Q: The target is a ferredoxin from Ktedonobacter: MHEPIIESHLQQYTQACNYCHAVCEQTLHYCLHKGGRLLQGDCVQALIDCSQICQLTQDLTLRQSPLQERARDLCAEACHRCTQTCQQFQEDAQMHACANMCQQCATACQ

The starting binder is a nanobody, numbered sequentially along its chain: QVQLQESGGGLVQAGGSLRLSCAASGSDSTIYVAGWYRQAPGKQRELVAAITRVDFTSYANSVKGRFTISRDNAANTVYLQMNSLKPEDTAVYYCNVLLEDSLGRIHDYWGQGTQVTVSS

A model of the two together, with the target as the first chain:
Amino acid sequence: MHEPIIESHLQQYTQACNYCHAVCEQTLHYCLHKGGRLLQGDCVQALIDCSQICQLTQDLTLRQSPLQERARDLCAEACHRCTQTCQQFQEDAQMHACANMCQQCATACQ
Amino acid sequence: QVQLQESGGGLVQAGGSLRLSCAASGSDSTIYVAGWYRQAPGKQRELVAAITRVDFTSYANSVKGRFTISRDNAANTVYLQMNSLKPEDTAVYYCNVLLEDSLGRIHDYWGQGTQVTVSS
């Protein structure tokens, strides 16, 4: 049961963006309720940007928009930044999961 | 009143397997994120595996491919399947469960710890 390589990659983009959006939204909520170091620096901004750009990229990809490639490039950049900020808190289960999802999404969008 | 019941630790030969369980009782709250941590004598406690409310999982590099975290939402229980165990996996393992209440507040709970000993 083999899908064409191109179609399989499109599914991977959509799945990665969908999961990354969900995890970033959950992580933002988590940071706002836990407080402390999680609210300092660029972490909250990176999460918001990554969440919004992943949702946008998913939508453009599903519609086959001529903007989808540029959106995926932007999404890879946002996910990379989000990975770096979440990695500052690797001992925290939610932040560790978020960094890993964002890294997977960045790779999928490249 | 939330209680965590950990089980499944013990002594095992290198190459063997163990399955840890952590059941949360006494609350209608749902698991927001759960993790297994471990602490070997003289070392800092480290995160081993995490699972989010959408079942996305992540692992420490030292256990990838050997350990699997999972959960049973109906039972509010988190599991850690540990395969291909090595002596360096010897540690006290702690379950960490964060529960979200109906007001969106997140509450942090830790298990008492269960010893895992892997002999050569």
């Amino acid at each position: 049961m083999h899908e064409p390589i191109i179609e399989s990659h499109l599914q991977q983009y959509t799945q990665a963006c969908n999961y990354c959006h969900a995890v970033c939204e959950q992580t933002l909520h988590y940071c706002l309720h836990k407080g402390g170091r999680l609210l300092q620096g660029d972490c909250v901004q990176a999460l918001i940007d990554c969440s919004q750009i992943c949702q946008l990229t998913q939508d453009l990809t599903l519609r086959q928009s001529p903007l989808q490639e540029r959106a995926r490039d932007l999404c890879a950049e946002a996910c990379h930044r989000c990975t770096q900020t979440c990695q500052q808190f690797q001992e925290d289960a939610q932040m560790h999961a978020c960094a890993n999802m964002c890294q997977q999404c960045a790779t999928a969008c490249q | 009143q939330v209680q965590l019941q950990e089980s499944g630790g013990g002594l095992v030969q290198a190459g063997g397997s163990l399955r840890l369980s952590c059941a949360a009782s006494g609350s209608d709250s749902t698991i927001y994120v759960a993790g297994w941590y471990r602490q070997a004598p003289g070392k800092q406690r480290e995160l081993v595996a995490a699972i989010t409310r959408v079942d996305f999982t992540s692992y420490a590099n030292s256990v990838k491919g050997r350990f699997t975290i999972s959960r049973d939402n109906a039972a509010n229980t988190v599991y850690l399947q540990m395969n291909s165990l090595k002596p360096e996996d010897t540690a006290v393992y702690y379950c960490n469960v964060l529960l979200e209440d109906s007001l969106g507040r997140i509450h942090d709970y830790w298990g008492q710890g269960t010893q895992v000993t892997v002999s050569s």

How does it sit?

A: Mostly against two helical stretches of the target. Its CDR3 meets target His29, Tyr30, His33 and Lys34, while CDR1 and CDR2 span target Tyr19 to Tyr30 and Ala93 to Gln104. Framework residues reach target Glu91, Ala93 and His96. All structures and binding outcomes here are computed, not measured.

Q: The first trial is Tyr32→Ala in the binder's CDR1. The tyrosine lies against target Gln26, His29 and Tyr30 and hydrogen-bonds to the Gln26 backbone. Is the predicted effect on affinity positive, negative or null?

A: About null, so the starting design stays. Alanine only grazes target Gln94, but binder Leu98 and Glu100 gain packing on target Lys34 and His29, which may compensate.

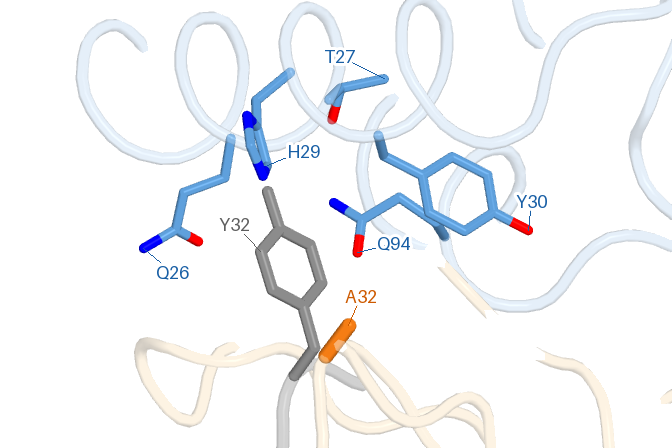
Tyr32→Ala, with the old side chain gray, the new one orange, and target Gln26, His29, Tyr30 and Gln94 blue. Dashes in these pictures mark polar contacts in a single prediction; the text goes by what most predictions agree on, which may be fewer bonds.

Q: Next is Val54→Asp + Gly104→Arg. In CDR2, Val54 touches target Tyr19 and Gln26; in CDR3, the Gly104 backbone bonds to target His33. Does binding get better or worse?

A: Much worse, most likely, and no reliable pose emerges. Charge on a nonpolar contact or bulk replacing glycine could each be responsible.

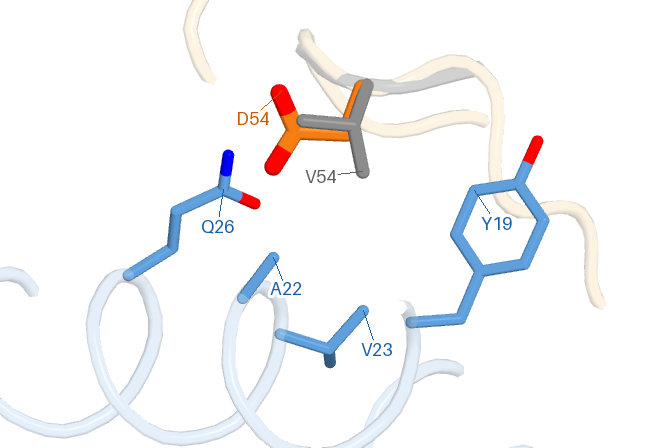
Val54→Asp overlaid on the earlier pose, near target Tyr19 and Gln26.

Q: Tyr32→Asp replaces the ring lying on target Gln26, His29 and Tyr30. Is that enhancing, neutral or detrimental?

A: Strongly detrimental, by prediction. The pose shifts: Asp32 meets target Gln40 and the Gly41 backbone, while binder Val54 and Phe56 lose target Tyr19 and Val23. Since alanine is tolerated, the charge probably matters more than the missing ring.

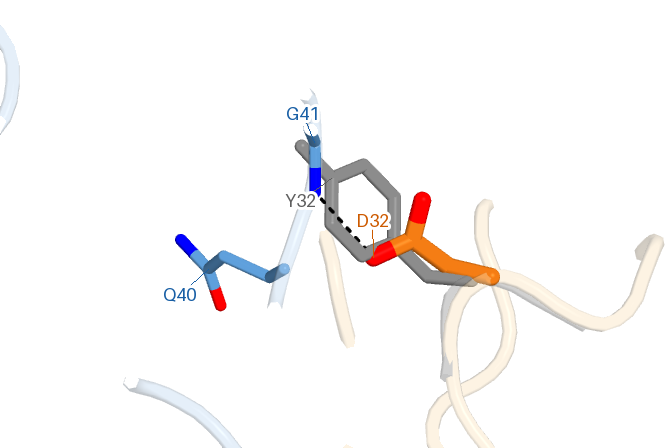
Tyr32→Asp, with the old binder overlaid on the new pose, near target Gln40 and Gly41.

Q: In CDR2, Ser58 hydrogen-bonds to target His96 and the Ala97 backbone, and touches Asn100. How does Ser58→Arg affect complex formation?

A: It is predicted to be heavily disfavoured, with no dependable placement. The serine fits closely against the helix, where arginine probably lacks room.

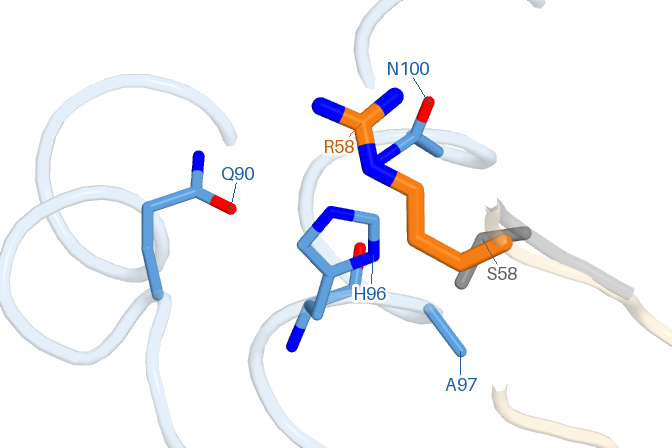
Ser58→Arg overlaid on the earlier pose, near target His96, Ala97 and Asn100.

Q: Glu100, in CDR3, hydrogen-bonds to target His29. Does Glu100→Arg tend to improve or spoil binding?

A: It is expected to spoil it badly, leaving the pose uncertain. A carboxylate can accept a hydrogen bond from histidine, a role that arginine cannot fill.

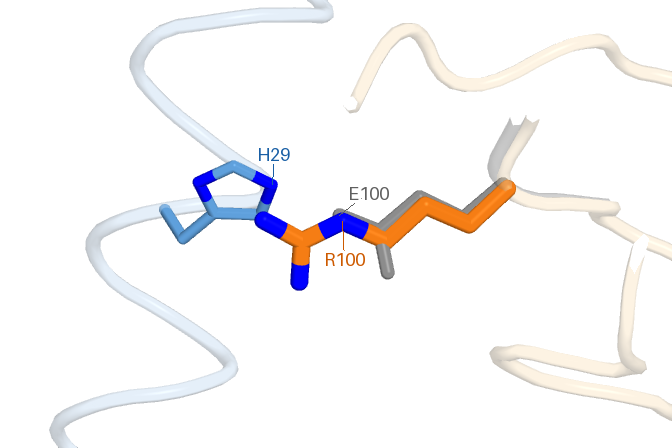
Glu100→Arg overlaid on the earlier pose, beside target His29.

Q: Ser58→Asn + Leu98→Ile changes the serine bonded to target His96 and Ala97, and a CDR3 leucine resting on target Tyr30. What happens to the strength of the complex?

A: The prediction is far weaker, without a trustworthy pose. Asparagine may crowd the serine's site, or isoleucine's branch may fit poorly; the pair cannot be separated.

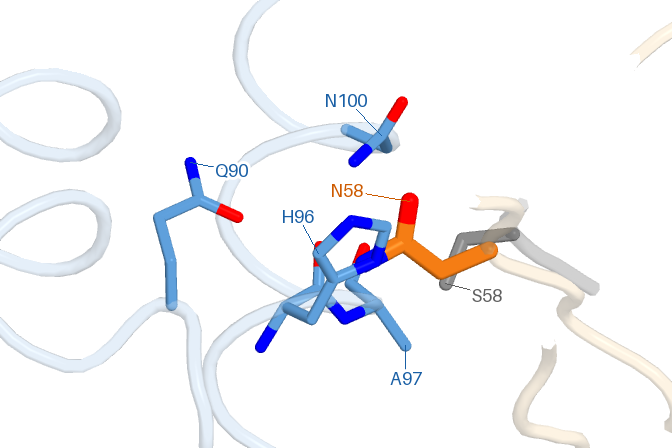
Ser58→Asn overlaid on the earlier pose, near target His96, Ala97 and Asn100.

Q: Glu100→Tyr also replaces the partner of target His29. Positive, negative or null?

A: Strongly negative in the prediction, with no settled pose. Arginine and tyrosine are both bulkier and lack the carboxylate, suggesting that this site prefers the acid.

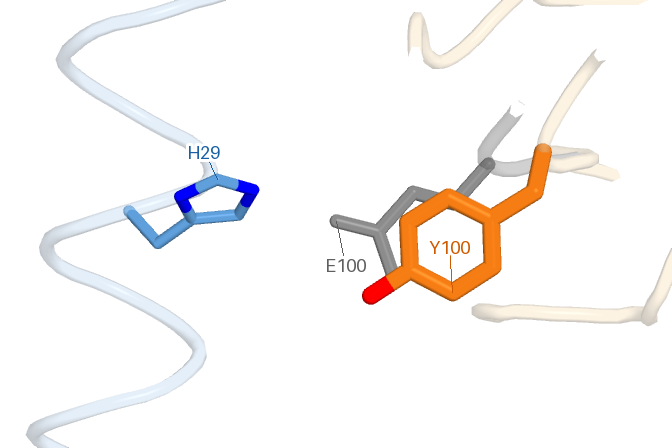
Glu100→Tyr overlaid on the earlier pose, beside target His29.

Q: Val54→Leu lengthens the side chain touching target Tyr19 and Gln26. Better or worse?

A: Better, most likely, and it becomes the running best. Leucine keeps Gln26 but leaves Tyr19. The binder's Thr57 backbone gains a hydrogen bond to target Asn100, while binder Phe56 loses target Ala97, Asn100 and Gln104. The benefit may come from CDR2 settling differently.

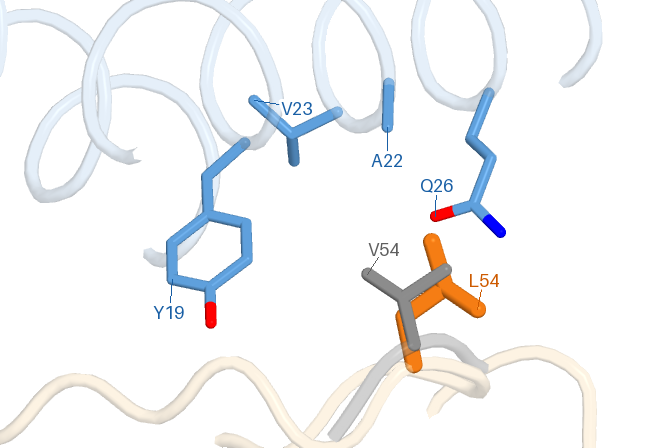
Val54→Leu near target Tyr19, Ala22, Val23 and Gln26.

Q: On that design comes Glu100→Tyr + Gly104→Leu. Glu100 bonds to target His29, and Gly104 now just brushes target His33. How would you classify it?

A: As severely detrimental to predicted affinity, with no credible pose. Tyr100 is already damaging alone, so this says little about Leu104.

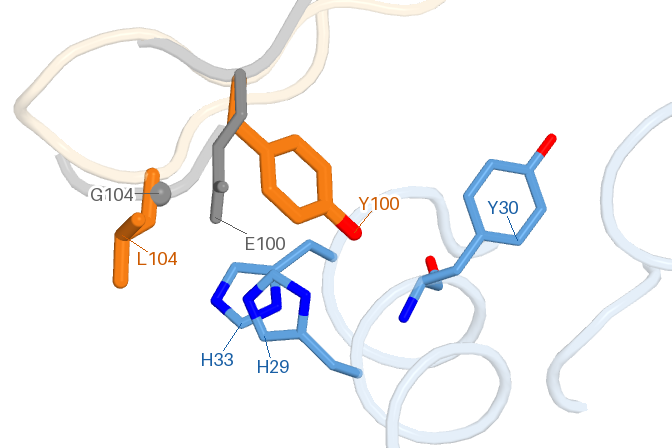
Glu100→Tyr + Gly104→Leu overlaid on the earlier pose, near target His29, Tyr30 and His33.

Q: Tyr32→Ala returns, now alongside Leu54. Here the tyrosine bonds to target His29 and the Gln26 backbone, and leans on Tyr30. What is predicted for complex formation?

A: Little change, so the running best keeps its tyrosine. Alanine again skims target Gln94. Binder Leu98, Glu100 and Ile106 gain packing on target Lys34, His29 and His33, so CDR3 may make up the loss.

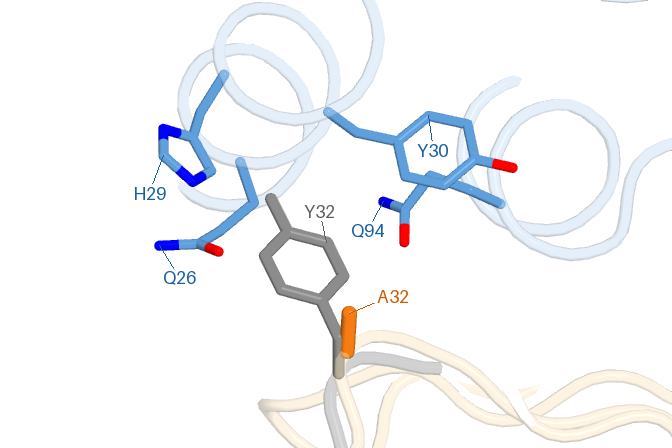
Tyr32→Ala in the Leu54 design, near target Gln26, His29, Tyr30 and Gln94.

Q: Leu54→Glu + Ser58→Thr alters the contact with target Gln26 and the bonds to target His96 and Ala97. Does it improve or spoil binding?

A: It is predicted to spoil it severely, and the placement is unreliable. Either the new charge or threonine's extra methyl could be the cause.

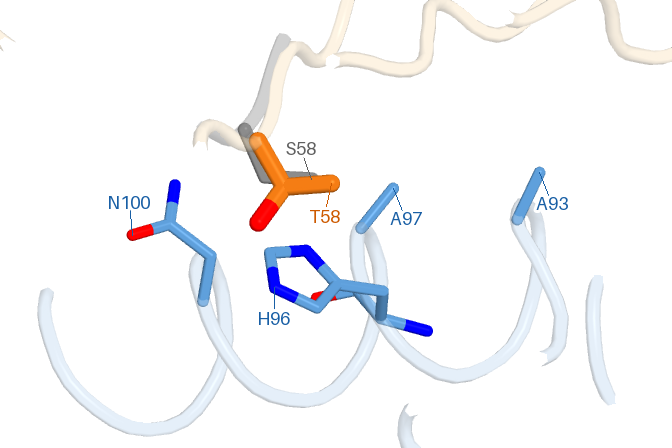
Ser58→Thr overlaid on the earlier pose, near target His96, Ala97 and Asn100.

Q: What does Leu54→Asn alone, at that contact with target Gln26, do to the complex?

A: It greatly weakens the modelled binding, leaving no clear pose. Asparagine is about leucine's size, so polarity is the likely problem.

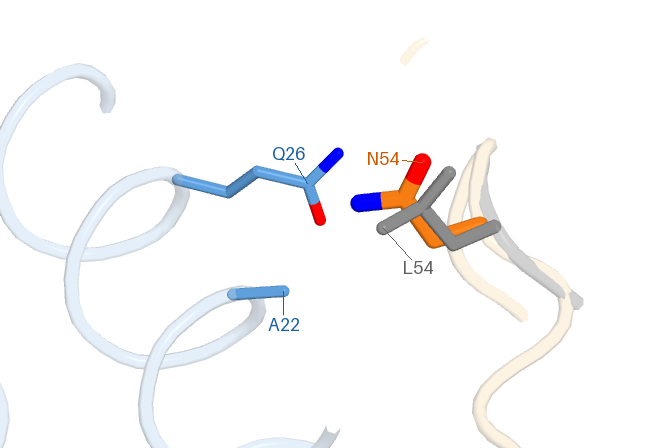
Leu54→Asn overlaid on the earlier pose, near target Ala22 and Gln26.

Q: Val33, in CDR1, nestles against target Ala93 and Gln94. Is Val33→Arg positive, negative or null?

A: Sharply negative, as computed, with no convincing pose. A long, charged side chain probably cannot fit so near the helix.

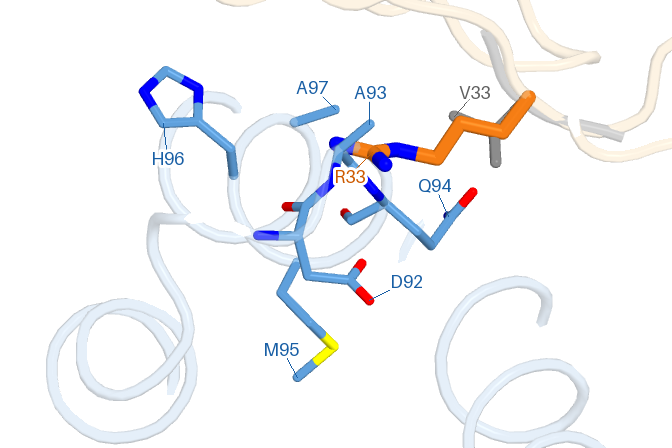
Val33→Arg overlaid on the earlier pose, near target Ala93 and Gln94.

Q: Tyr32→Lys + Leu54→Tyr replaces the ring by target Gln26, His29 and Tyr30, and the leucine on Gln26. Better or worse?

A: Far worse, most likely, and the pose is unresolved. Charge at binder position 32 or a bulky ring at 54 might explain it, but neither is isolated.

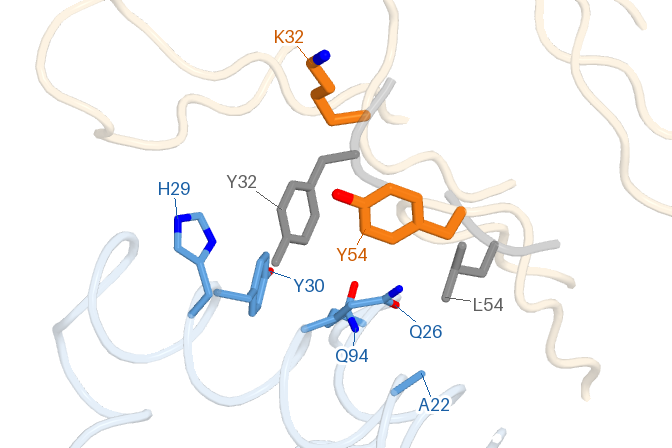
Tyr32→Lys + Leu54→Tyr near target Ala22, Gln26, His29 and Tyr30.

Q: In Val33→Ala + Arg53→Ser, the valine touches target Ala93 and Gln94, and the CDR2 arginine lies against target Gln26. Enhancing, neutral or detrimental?

A: Enhancing, by prediction, and both mutations join the running best. Ala33 only grazes target Gln94, while Ser53 hydrogen-bonds to target Gln26. Binder Thr52 gains a bond to Gln26 and contact with Gln94, and binder Leu98 reaches target Lys34. Binder Tyr32 loses its bond to target His29, and binder Leu47 leaves target Ala93. Smaller side chains may let CDR2 approach more closely, though neither mutation can be credited alone.

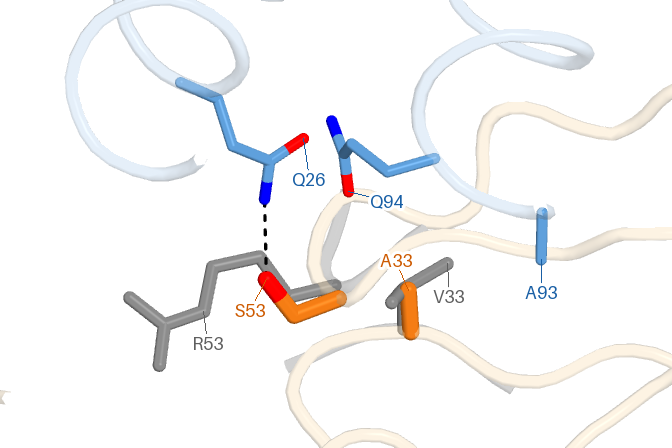
Val33→Ala + Arg53→Ser near target Gln26, Ala93 and Gln94.

Q: Leu98 now rests on target Tyr30 and Lys34. What does Leu98→Asn mean for complex formation?

A: It is predicted to be favoured, making this the running best. Asparagine stays against Tyr30 and hydrogen-bonds to both residues. Their side chains have polar tips, which probably suit an amide better than a hydrocarbon.

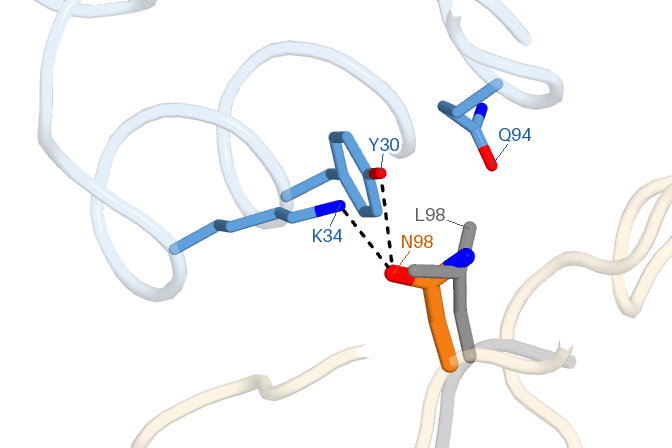
Leu98→Asn near target Tyr30, Lys34 and Gln94.

Q: Which design is best overall?

A: The one carrying Val33→Ala + Arg53→Ser + Val54→Leu + Leu98→Asn. It has a confidently modelled interface and far better predicted binding than the start: QVQLQESGGGLVQAGGSLRLSCAASGSDSTIYAAGWYRQAPGKQRELVAAITSLDFTSYANSVKGRFTISRDNAANTVYLQMNSLKPEDTAVYYCNVNLEDSLGRIHDYWGQGTQVTVSS

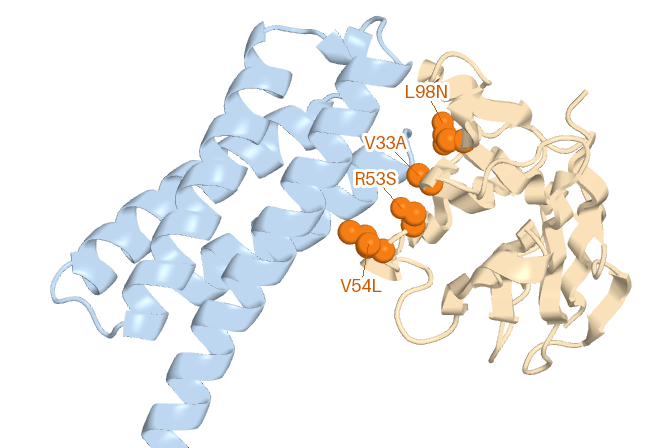
The final complex, with the target pale blue, the binder pale orange and the mutated side chains as orange spheres.

Q: What does this target want from a binder?

A: Around target Gln26, the predictions favour hydrogen-bonding Thr52 and Ser53 on the binder, with aliphatic Leu54 beside them. They favour small side chains against the other helix: binder Ala33, introduced together with Ser53, by target Gln94, and binder Ser58 by target His96 and Ala97. In CDR3, they favour Glu100 for target His29 and Asn98 for target Tyr30 and Lys34.

Binder Phe56 on target Tyr19, Ala22, Val23 and Met101, Ile106 on target His33, and the salt bridge from Asp108 to target Lys34 also carry the modelled interface, though no trial varies them. Binder position 32 accepts tyrosine or alanine.

On the binder, the predictions argue against aspartate at 32, arginine at 33 or 58, asparagine at 54, and arginine or tyrosine at 100. Gly104 is replaced only within pairs that fare poorly, so keeping it is the cautious choice.